Interviewer: What surface of the target does this binder cover?

Designer: A stretch of the aspartate carbamoyltransferase regulatory chain that takes in a short helix near the N-terminus, several strands and their connecting loops. It mixes nonpolar side chains with many lysines. The binder, a 93-residue minibinder, meets it mainly with its third and fourth helices. Every structure and every gain, loss or tie discussed here is computed, not measured.

Interviewer: The target sequence is: MEQSELMVRRIKEGTVIDHIDEGKGIQVLNALRIDGSDGSLITIALNVPSGKFKKKDIIKVENKFLKDDDTNKLAVIAPKATINMIKDYKLVEKRRVSLPNEIDRIFRCSNPDCVTNSTEHIESIMDVIDKEGRVLKCRYCSRVLDVNQLKYN

The starting binder is: SLDFDDDDVMEELRKILKENPDIPIEELGLKLFERLGKKYGIEANEEEKKDYAIDALAQVFDPLIILGLVDSPQMEKVFQEIQKFLEELVKQQ

The two are predicted to dock like this:
Amino acid sequence: MEQSELMVRRIKEGTVIDHIDEGKGIQVLNALRIDGSDGSLITIALNVPSGKFKKKDIIKVENKFLKDDDTNKLAVIAPKATINMIKDYKLVEKRRVSLPNEIDRIFRCSNPDCVTNSTEHIESIMDVIDKEGRVLKCRYCSRVLDVNQLKYN
Amino acid sequence: SLDFDDDDVMEELRKILKENPDIPIEELGLKLFERLGKKYGIEANEEEKKDYAIDALAQVFDPLIILGLVDSPQMEKVFQEIQKFLEELVKQQ
């Protein structure tokens, strides 16, 4: 089966995540916990041409729509990505991801001494202090992180 | 980079293909940019026109991939030719 045939296959209902930076597609799948265990068709295309000297990764998932936590993870991993919601074979919404002002619960503070990493269950809160530079600050211990230093809870 | 509406891209693409079904892919990109650029009020010098033509071709992928609009042998050929052309440009980097 040709790669291009799968890439352009229609889906009746689900999500197409487009314009994922080259090489980030697998990381996106893992972060969103998309593994096909529900039997839905998942298509991933890596290194798809997207312009002059530009490439992208693409994910198409049947029967899955993203929640706010998913879109926050996506904004961290693939900041130029678009989320395309399809219902009844039609595009019903297209959104560009964006970092929110704060991100709670989904990321672990990199400081092992942070109270959010203790045996007490205190949920993490990361303040986004520079959206363009992609810089976060832990609200509890004030450690400054870039998005590449984040780990998931 | 260019951000044309998917419906506008497909409308102009279909018009161009109706007028010249065998249009070479590089010429298709130039005509796409010419029509869409005029519609969106985009001015370009000769060097910018070449780059914008390539960007216009790349934007054809969005509606074809997202909605599966490769629904005819002609559109399948166009999709494959755009893919090949863009892949060759990447290899020359």

That binder is the current lead, and each variant is made from and compared with the lead at the time. What outcome is expected for Phe79Val?

Designer: Probably greatly diminished binding. Phe79, in the binder's fourth helix, rests against Ser4, Met7 and Val8 of the target's helix. With valine, no reliable complex emerges, perhaps because it is too short to cover that patch.

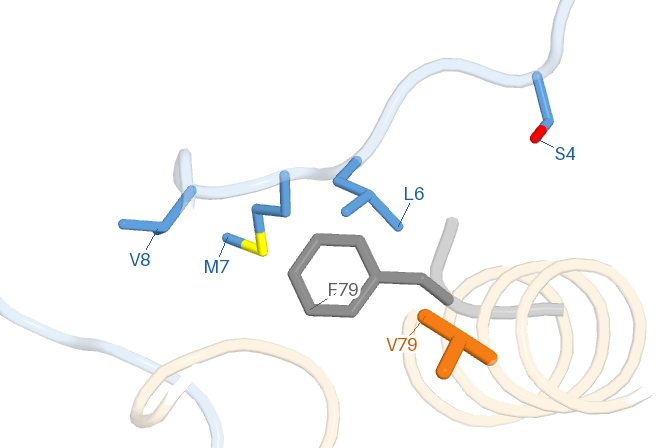
Phe79Val near target Ser4, Met7 and Val8, with the old side chain gray, the new one orange and target residues blue. Each close-up shows one of several predicted models, with close polar atoms joined by dashes; the discussion ignores those that don't recur across predictions.

Interviewer: Is Asp62Gln predicted to be favourable or unfavourable?

Designer: Strongly unfavourable. Asp62, in the third helix, forms a salt bridge with target Lys56 and a hydrogen bond to His19, despite lying near the like-charged Asp18. Glutamine leaves the binder's placement uncertain. Those attractions seem to outweigh the repulsion.

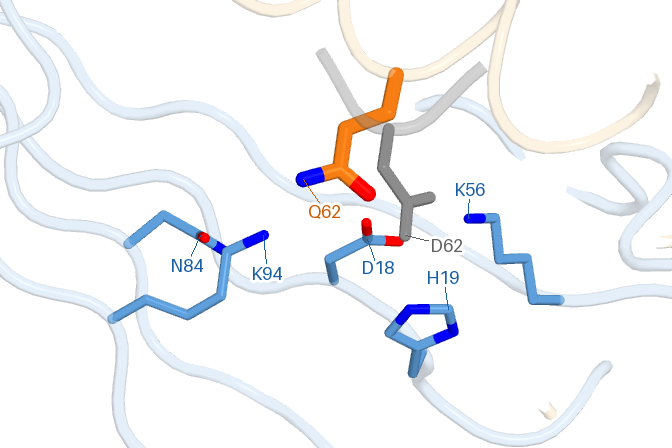
Asp62Gln with target Asp18, His19 and Lys56.

Interviewer: Is the Ile66Ala variant expected to bind less well than the current lead?

Designer: Yes, far less well. Ile66, also in the third helix, lies against target Asn84. Alanine instead touches Asp18, with a backbone hydrogen bond to Lys60, and the binder shifts. Its Asp6 picks up the bond to His19 that Asp62 loses. Isoleucine's bulk may keep the helix in position.

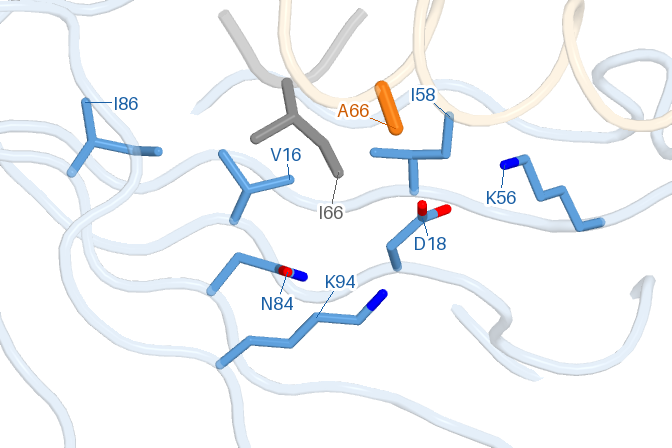
Ile66Ala with target Asp18 and Asn84.

Interviewer: How does Val90Glu affect predicted binding strength?

Designer: It decreases sharply. Val90, late in the fourth helix, leans on target Lys55, and glutamate turns that into a salt bridge. Lysine also has a long hydrocarbon stem, and nonpolar contact there may be worth more than pairing with its charge.

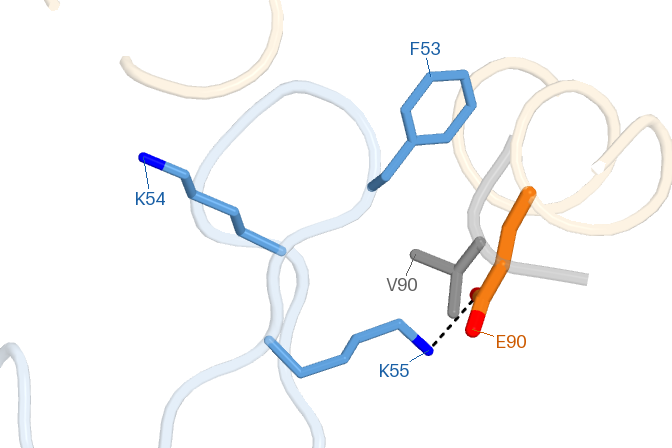
Val90Glu with target Phe53 and Lys55.

Interviewer: With Ser1Ile + Phe79Tyr + Leu89Gln + Val90Arg, would the modelled complex be more or less stable?

Designer: Much less stable, with no dependable arrangement. In the lead, Ser1 and Leu89 only graze target Lys54 and Phe53. The variant adds a hydroxyl to the ring facing the target's helix and a positive charge near Lys55. Either could hurt, but the four effects can't be separated.

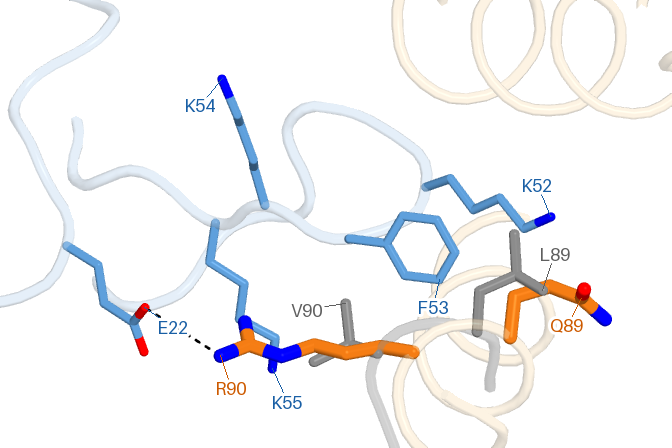
Val90Arg and Leu89Gln with target Lys52, Phe53 and Lys55.

Interviewer: Is Leu67Phe predicted to be a stronger binder than the current lead?

Designer: No, much weaker. Leu67, at the end of the third helix, nestles against target Lys90 and Leu91. Phenylalanine gives no trustworthy complex. It is still hydrophobic, so its larger, rigid ring may be the problem.

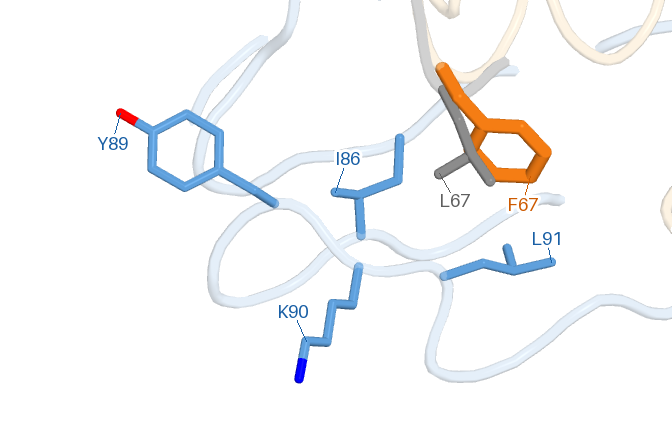
Leu67Phe with target Ile86, Lys90 and Leu91.

Interviewer: What is expected of Asp5Asn + Gln80Leu + Gln83Arg + Val90Lys?

Designer: Probably a large loss of binding. Binder Asp5 and Gln80 have no lasting target contact, Gln83 skims Ser4, Met7 and Pro49, and Val90 meets Lys55. The variant finds no settled position. Repulsion between the new lysine and Lys55 is plausible, though nothing isolates it.

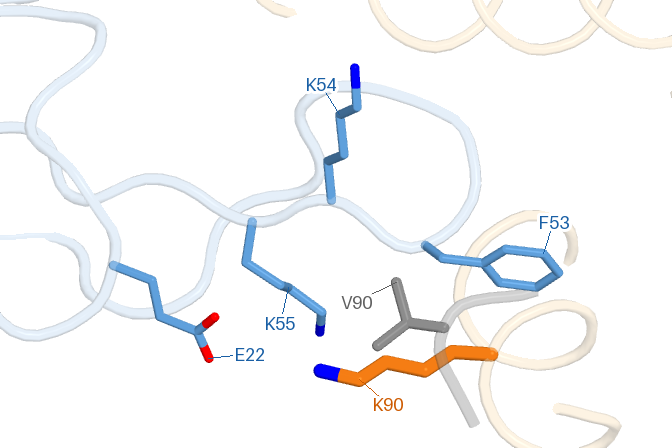
Val90Lys with target Phe53, Lys54 and Lys55.

Interviewer: Do the predictions count Ile66Leu as favourable or unfavourable?

Designer: Very unfavourable. The isoleucine touches target Asn84, whereas leucine yields no convincing complex. The two are the same size but branch at different carbons, which suggests that shape matters here.

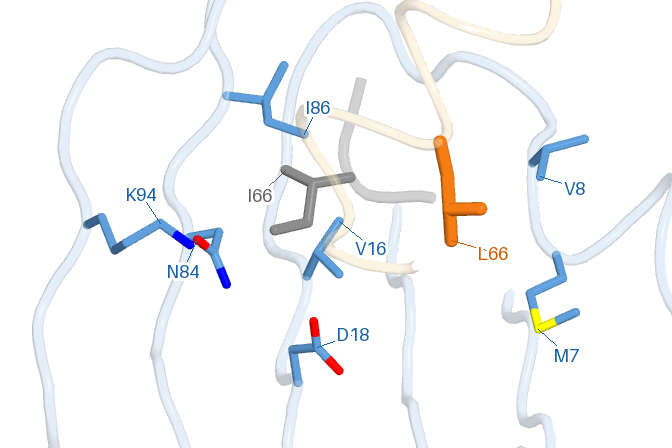
Ile66Leu laid onto the earlier design's pose, with target Val16, Asn84 and Ile86.

Interviewer: Does the Val90Ile variant bind less well in the predictions?

Designer: No, it binds better and becomes the current lead. Valine reaches only target Lys55, while isoleucine also reaches Pro49 and Phe53. One extra carbon appears to extend the nonpolar contact across this loop and its flanking strands.

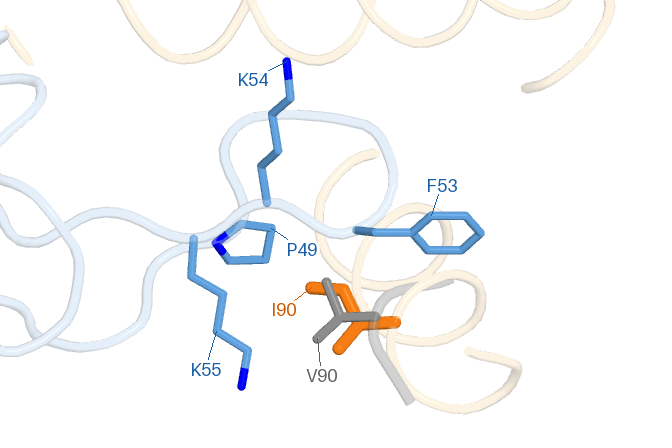
Val90Ile with target Pro49, Phe53 and Lys55.

Interviewer: What is the computed impact of Ile54Gln?

Designer: Binding strength decreases. Both side chains, in the third helix, lie against target Lys52. Binder Asp55 gains a salt bridge to that lysine, but Asp3 loses one to Arg96, and smaller contacts rearrange. Isoleucine may be the better partner for the lysine's stem.

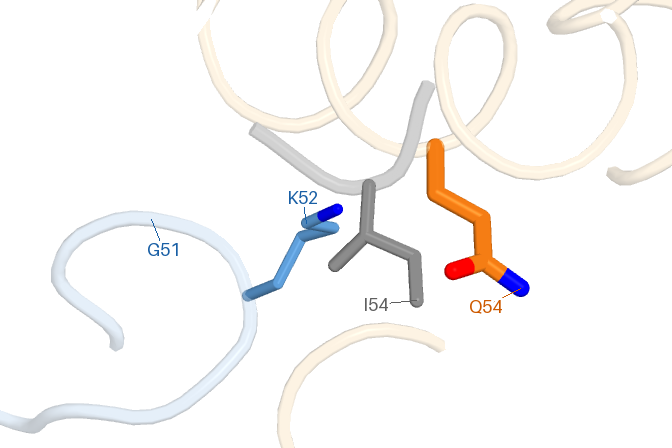
Ile54Gln with target Gly51 and Lys52.

Interviewer: Would Ile65Tyr make the modelled complex more or less stable?

Designer: Far less stable. Ile65, in the third helix, contacts target Met7 and Ile58, and its backbone hydrogen-bonds to Lys60. Tyrosine keeps Ile58 and reaches Val48 but loses the other two. Binder Val70 and Phe79 also let go of Val8, as though the ring pushes the target's helix away.

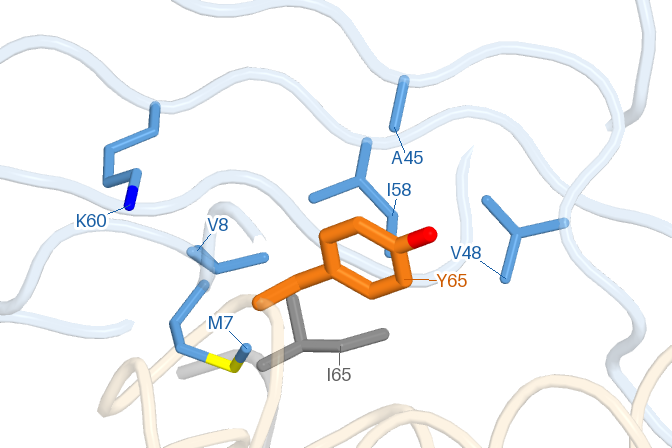
Ile65Tyr with target Met7, Val48, Ile58 and Lys60.

Interviewer: Is Leu89Phe expected to bind more strongly than the current lead?

Designer: No, far more weakly. Leu89, in the fourth helix, only brushes target Phe53, yet with phenylalanine the binder can't be placed reliably. So slight a contact doesn't explain the loss.

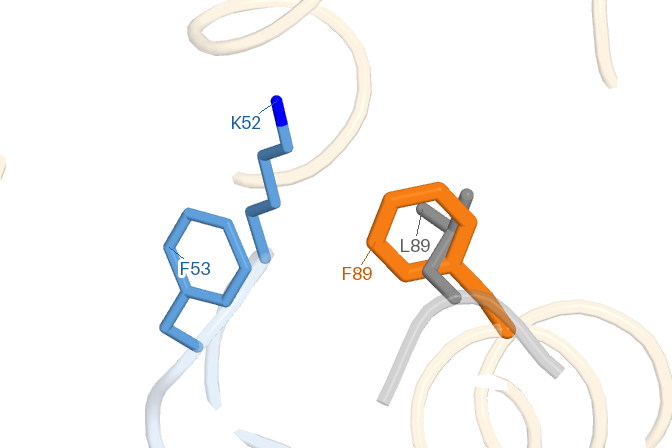
Leu89Phe with target Lys52 and Phe53.

Interviewer: What binding outcome is expected for Ile66Val?

Designer: Probably unchanged binding, so the lead stays. There, Ile66 touches target Val16 and Asn84. Valine keeps only Asn84, and the binder also loses its Asp3 bridge to Arg96 and Ala58's contact with Ser50. Valine branches next to the backbone as isoleucine does, unlike alanine or leucine, which may be why it is tolerated.

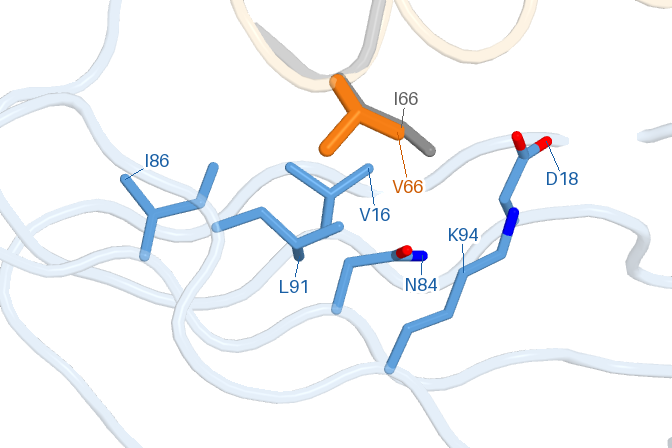
Ile66Val with target Val16 and Asn84.

Interviewer: Is Ile54Tyr + Ile66Ser + Gly68Asp + Ile90Tyr predicted to be favourable?

Designer: It is heavily unfavourable, and no credible complex forms. It replaces three isoleucines that meet the target at Lys52, at Val16 and Asn84, and around Phe53. It also adds charge at a loop glycine that lightly touches Val8, Arg9 and Arg10. No single substitution can be blamed.

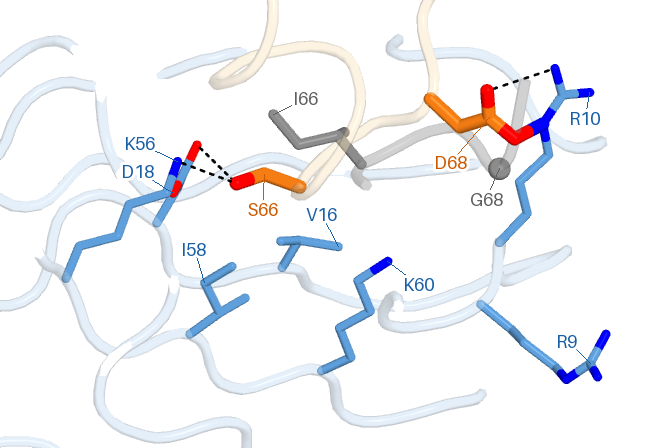
Ile66Ser and Gly68Asp with target Arg9, Arg10, Val16 and Asp18.

Interviewer: Is Phe61Met expected to bind less well than the current lead?

Designer: No, it binds better, and it is carried forward alongside Ile90. Phe61, in the third helix, presses on target Pro49, which methionine hardly reaches. Binder Ala58 and Phe79 also lose contact with Ser50 and Ser4. The contacts don't explain the gain, though a flexible side chain might ease the fit.

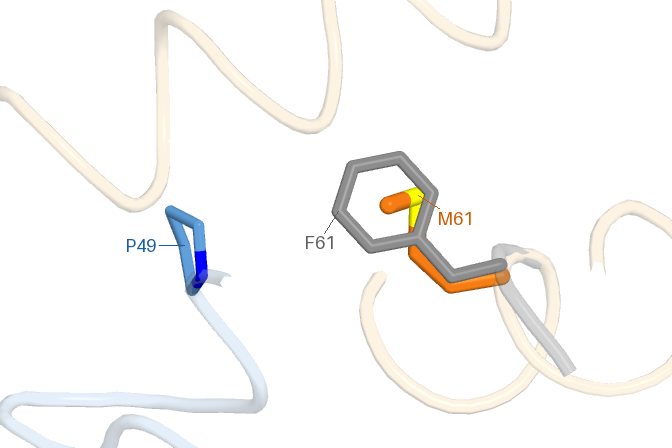
Phe61Met with target Pro49.

Interviewer: What does Asp5Asn alone do to predicted binding strength?

Designer: It is essentially unaffected, and the lead keeps aspartate. Neither side chain, in the binder's N-terminal loop, makes a persistent target contact, so this charge seems dispensable.

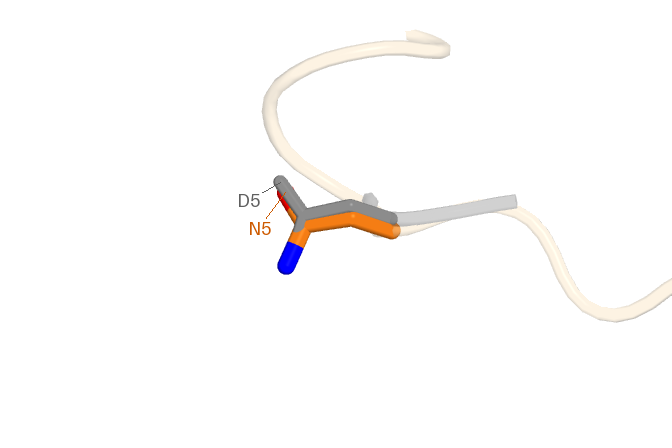
Asp5Asn, with no target residue close enough to be drawn.

Interviewer: With Leu86Asp, would the modelled complex be more or less stable?

Designer: Much less stable. Leu86, in the fourth helix, covers target Pro49 and Gly51. Aspartate keeps Pro49 and forms a salt bridge with Lys55, but the binder shifts, and its Leu67 loses target Lys90, among other contacts. As with Val90Glu, pairing with Lys55 seems a poor trade for nonpolar contact.

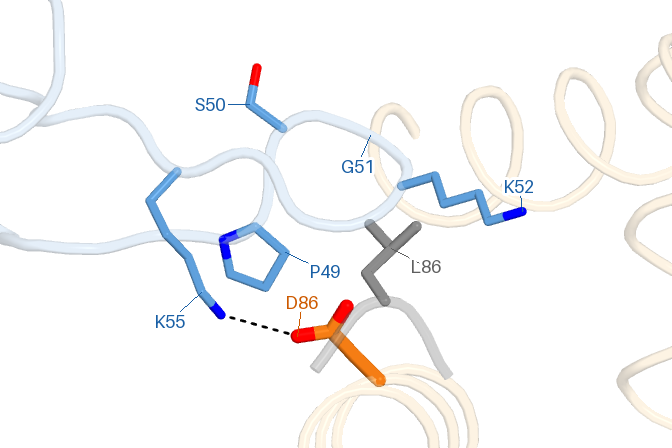
Leu86Asp with target Pro49, Gly51 and Lys55.

Interviewer: Is Asp3Glu + Asp5Asn + Glu11Lys + Leu64Met predicted to be a stronger binder?

Designer: Yes, stronger, and it becomes the current lead. Glu3, in the N-terminal loop, keeps aspartate's salt bridge to target Arg96. Met64, in the third helix, grazes Val8 as leucine does, and positions 5 and 11 still have no stable target contact. The contacts leave the gain unexplained. Asp5Asn is neutral alone, and none of the others is isolated.

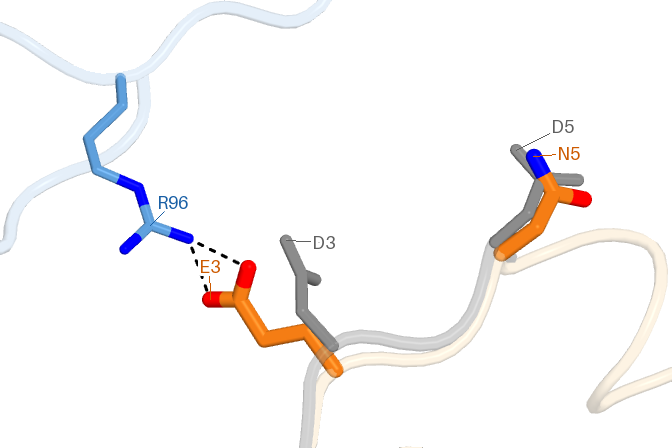
Asp3Glu and Asp5Asn with target Arg96.

Interviewer: Which design comes out best overall?

Designer: That one, carrying Asp3Glu + Asp5Asn + Glu11Lys + Phe61Met + Leu64Met + Val90Ile. It is predicted to bind far better than the starting binder, with a confidently modelled interface. Its sequence is: SLEFNDDDVMKELRKILKENPDIPIEELGLKLFERLGKKYGIEANEEEKKDYAIDALAQVMDPMIILGLVDSPQMEKVFQEIQKFLEELIKQQ

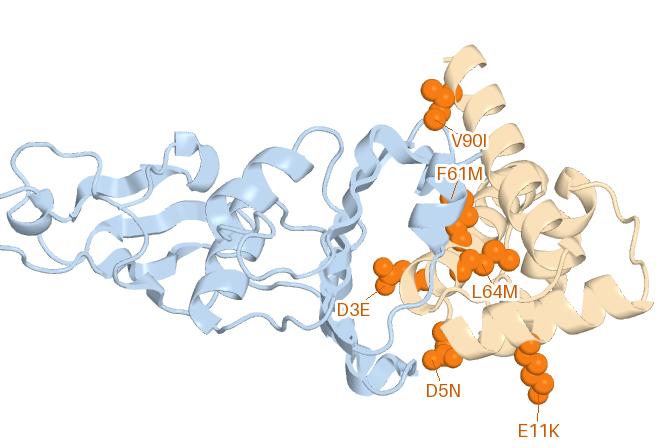
The whole final complex, with the target pale blue, the binder pale orange and side chains that differ from the start as orange spheres.

Interviewer: So what does this target want from a binder?

Designer: The predictions favour nonpolar side chains of particular shapes. On the binder, that means Phe79 against the target's Met7 and Val8, Ile65 against Met7 and Ile58, isoleucine or valine at 66 beside Asn84, and Leu67 against Ile86, Lys90 and Leu91. Around the target's Pro49 to Lys55 stretch, they favour Ile54, Leu86 and Ile90, with methionine over phenylalanine at 61.

They also favour keeping the binder's Asp62 paired with target His19 and Lys56. The best design holds further salt bridges from Glu3, Asp6 and Asp51 to target Arg96, Lys94 and Lys52, though none is tested alone.

They argue against aromatic rings at binder positions 65, 67 and 89, valine at 79, alanine or leucine at 66, and glutamine at 54 or 62. And although this surface is rich in lysines, they disfavour giving up nonpolar contact at 86 or 90 for a salt bridge to the target's Lys55.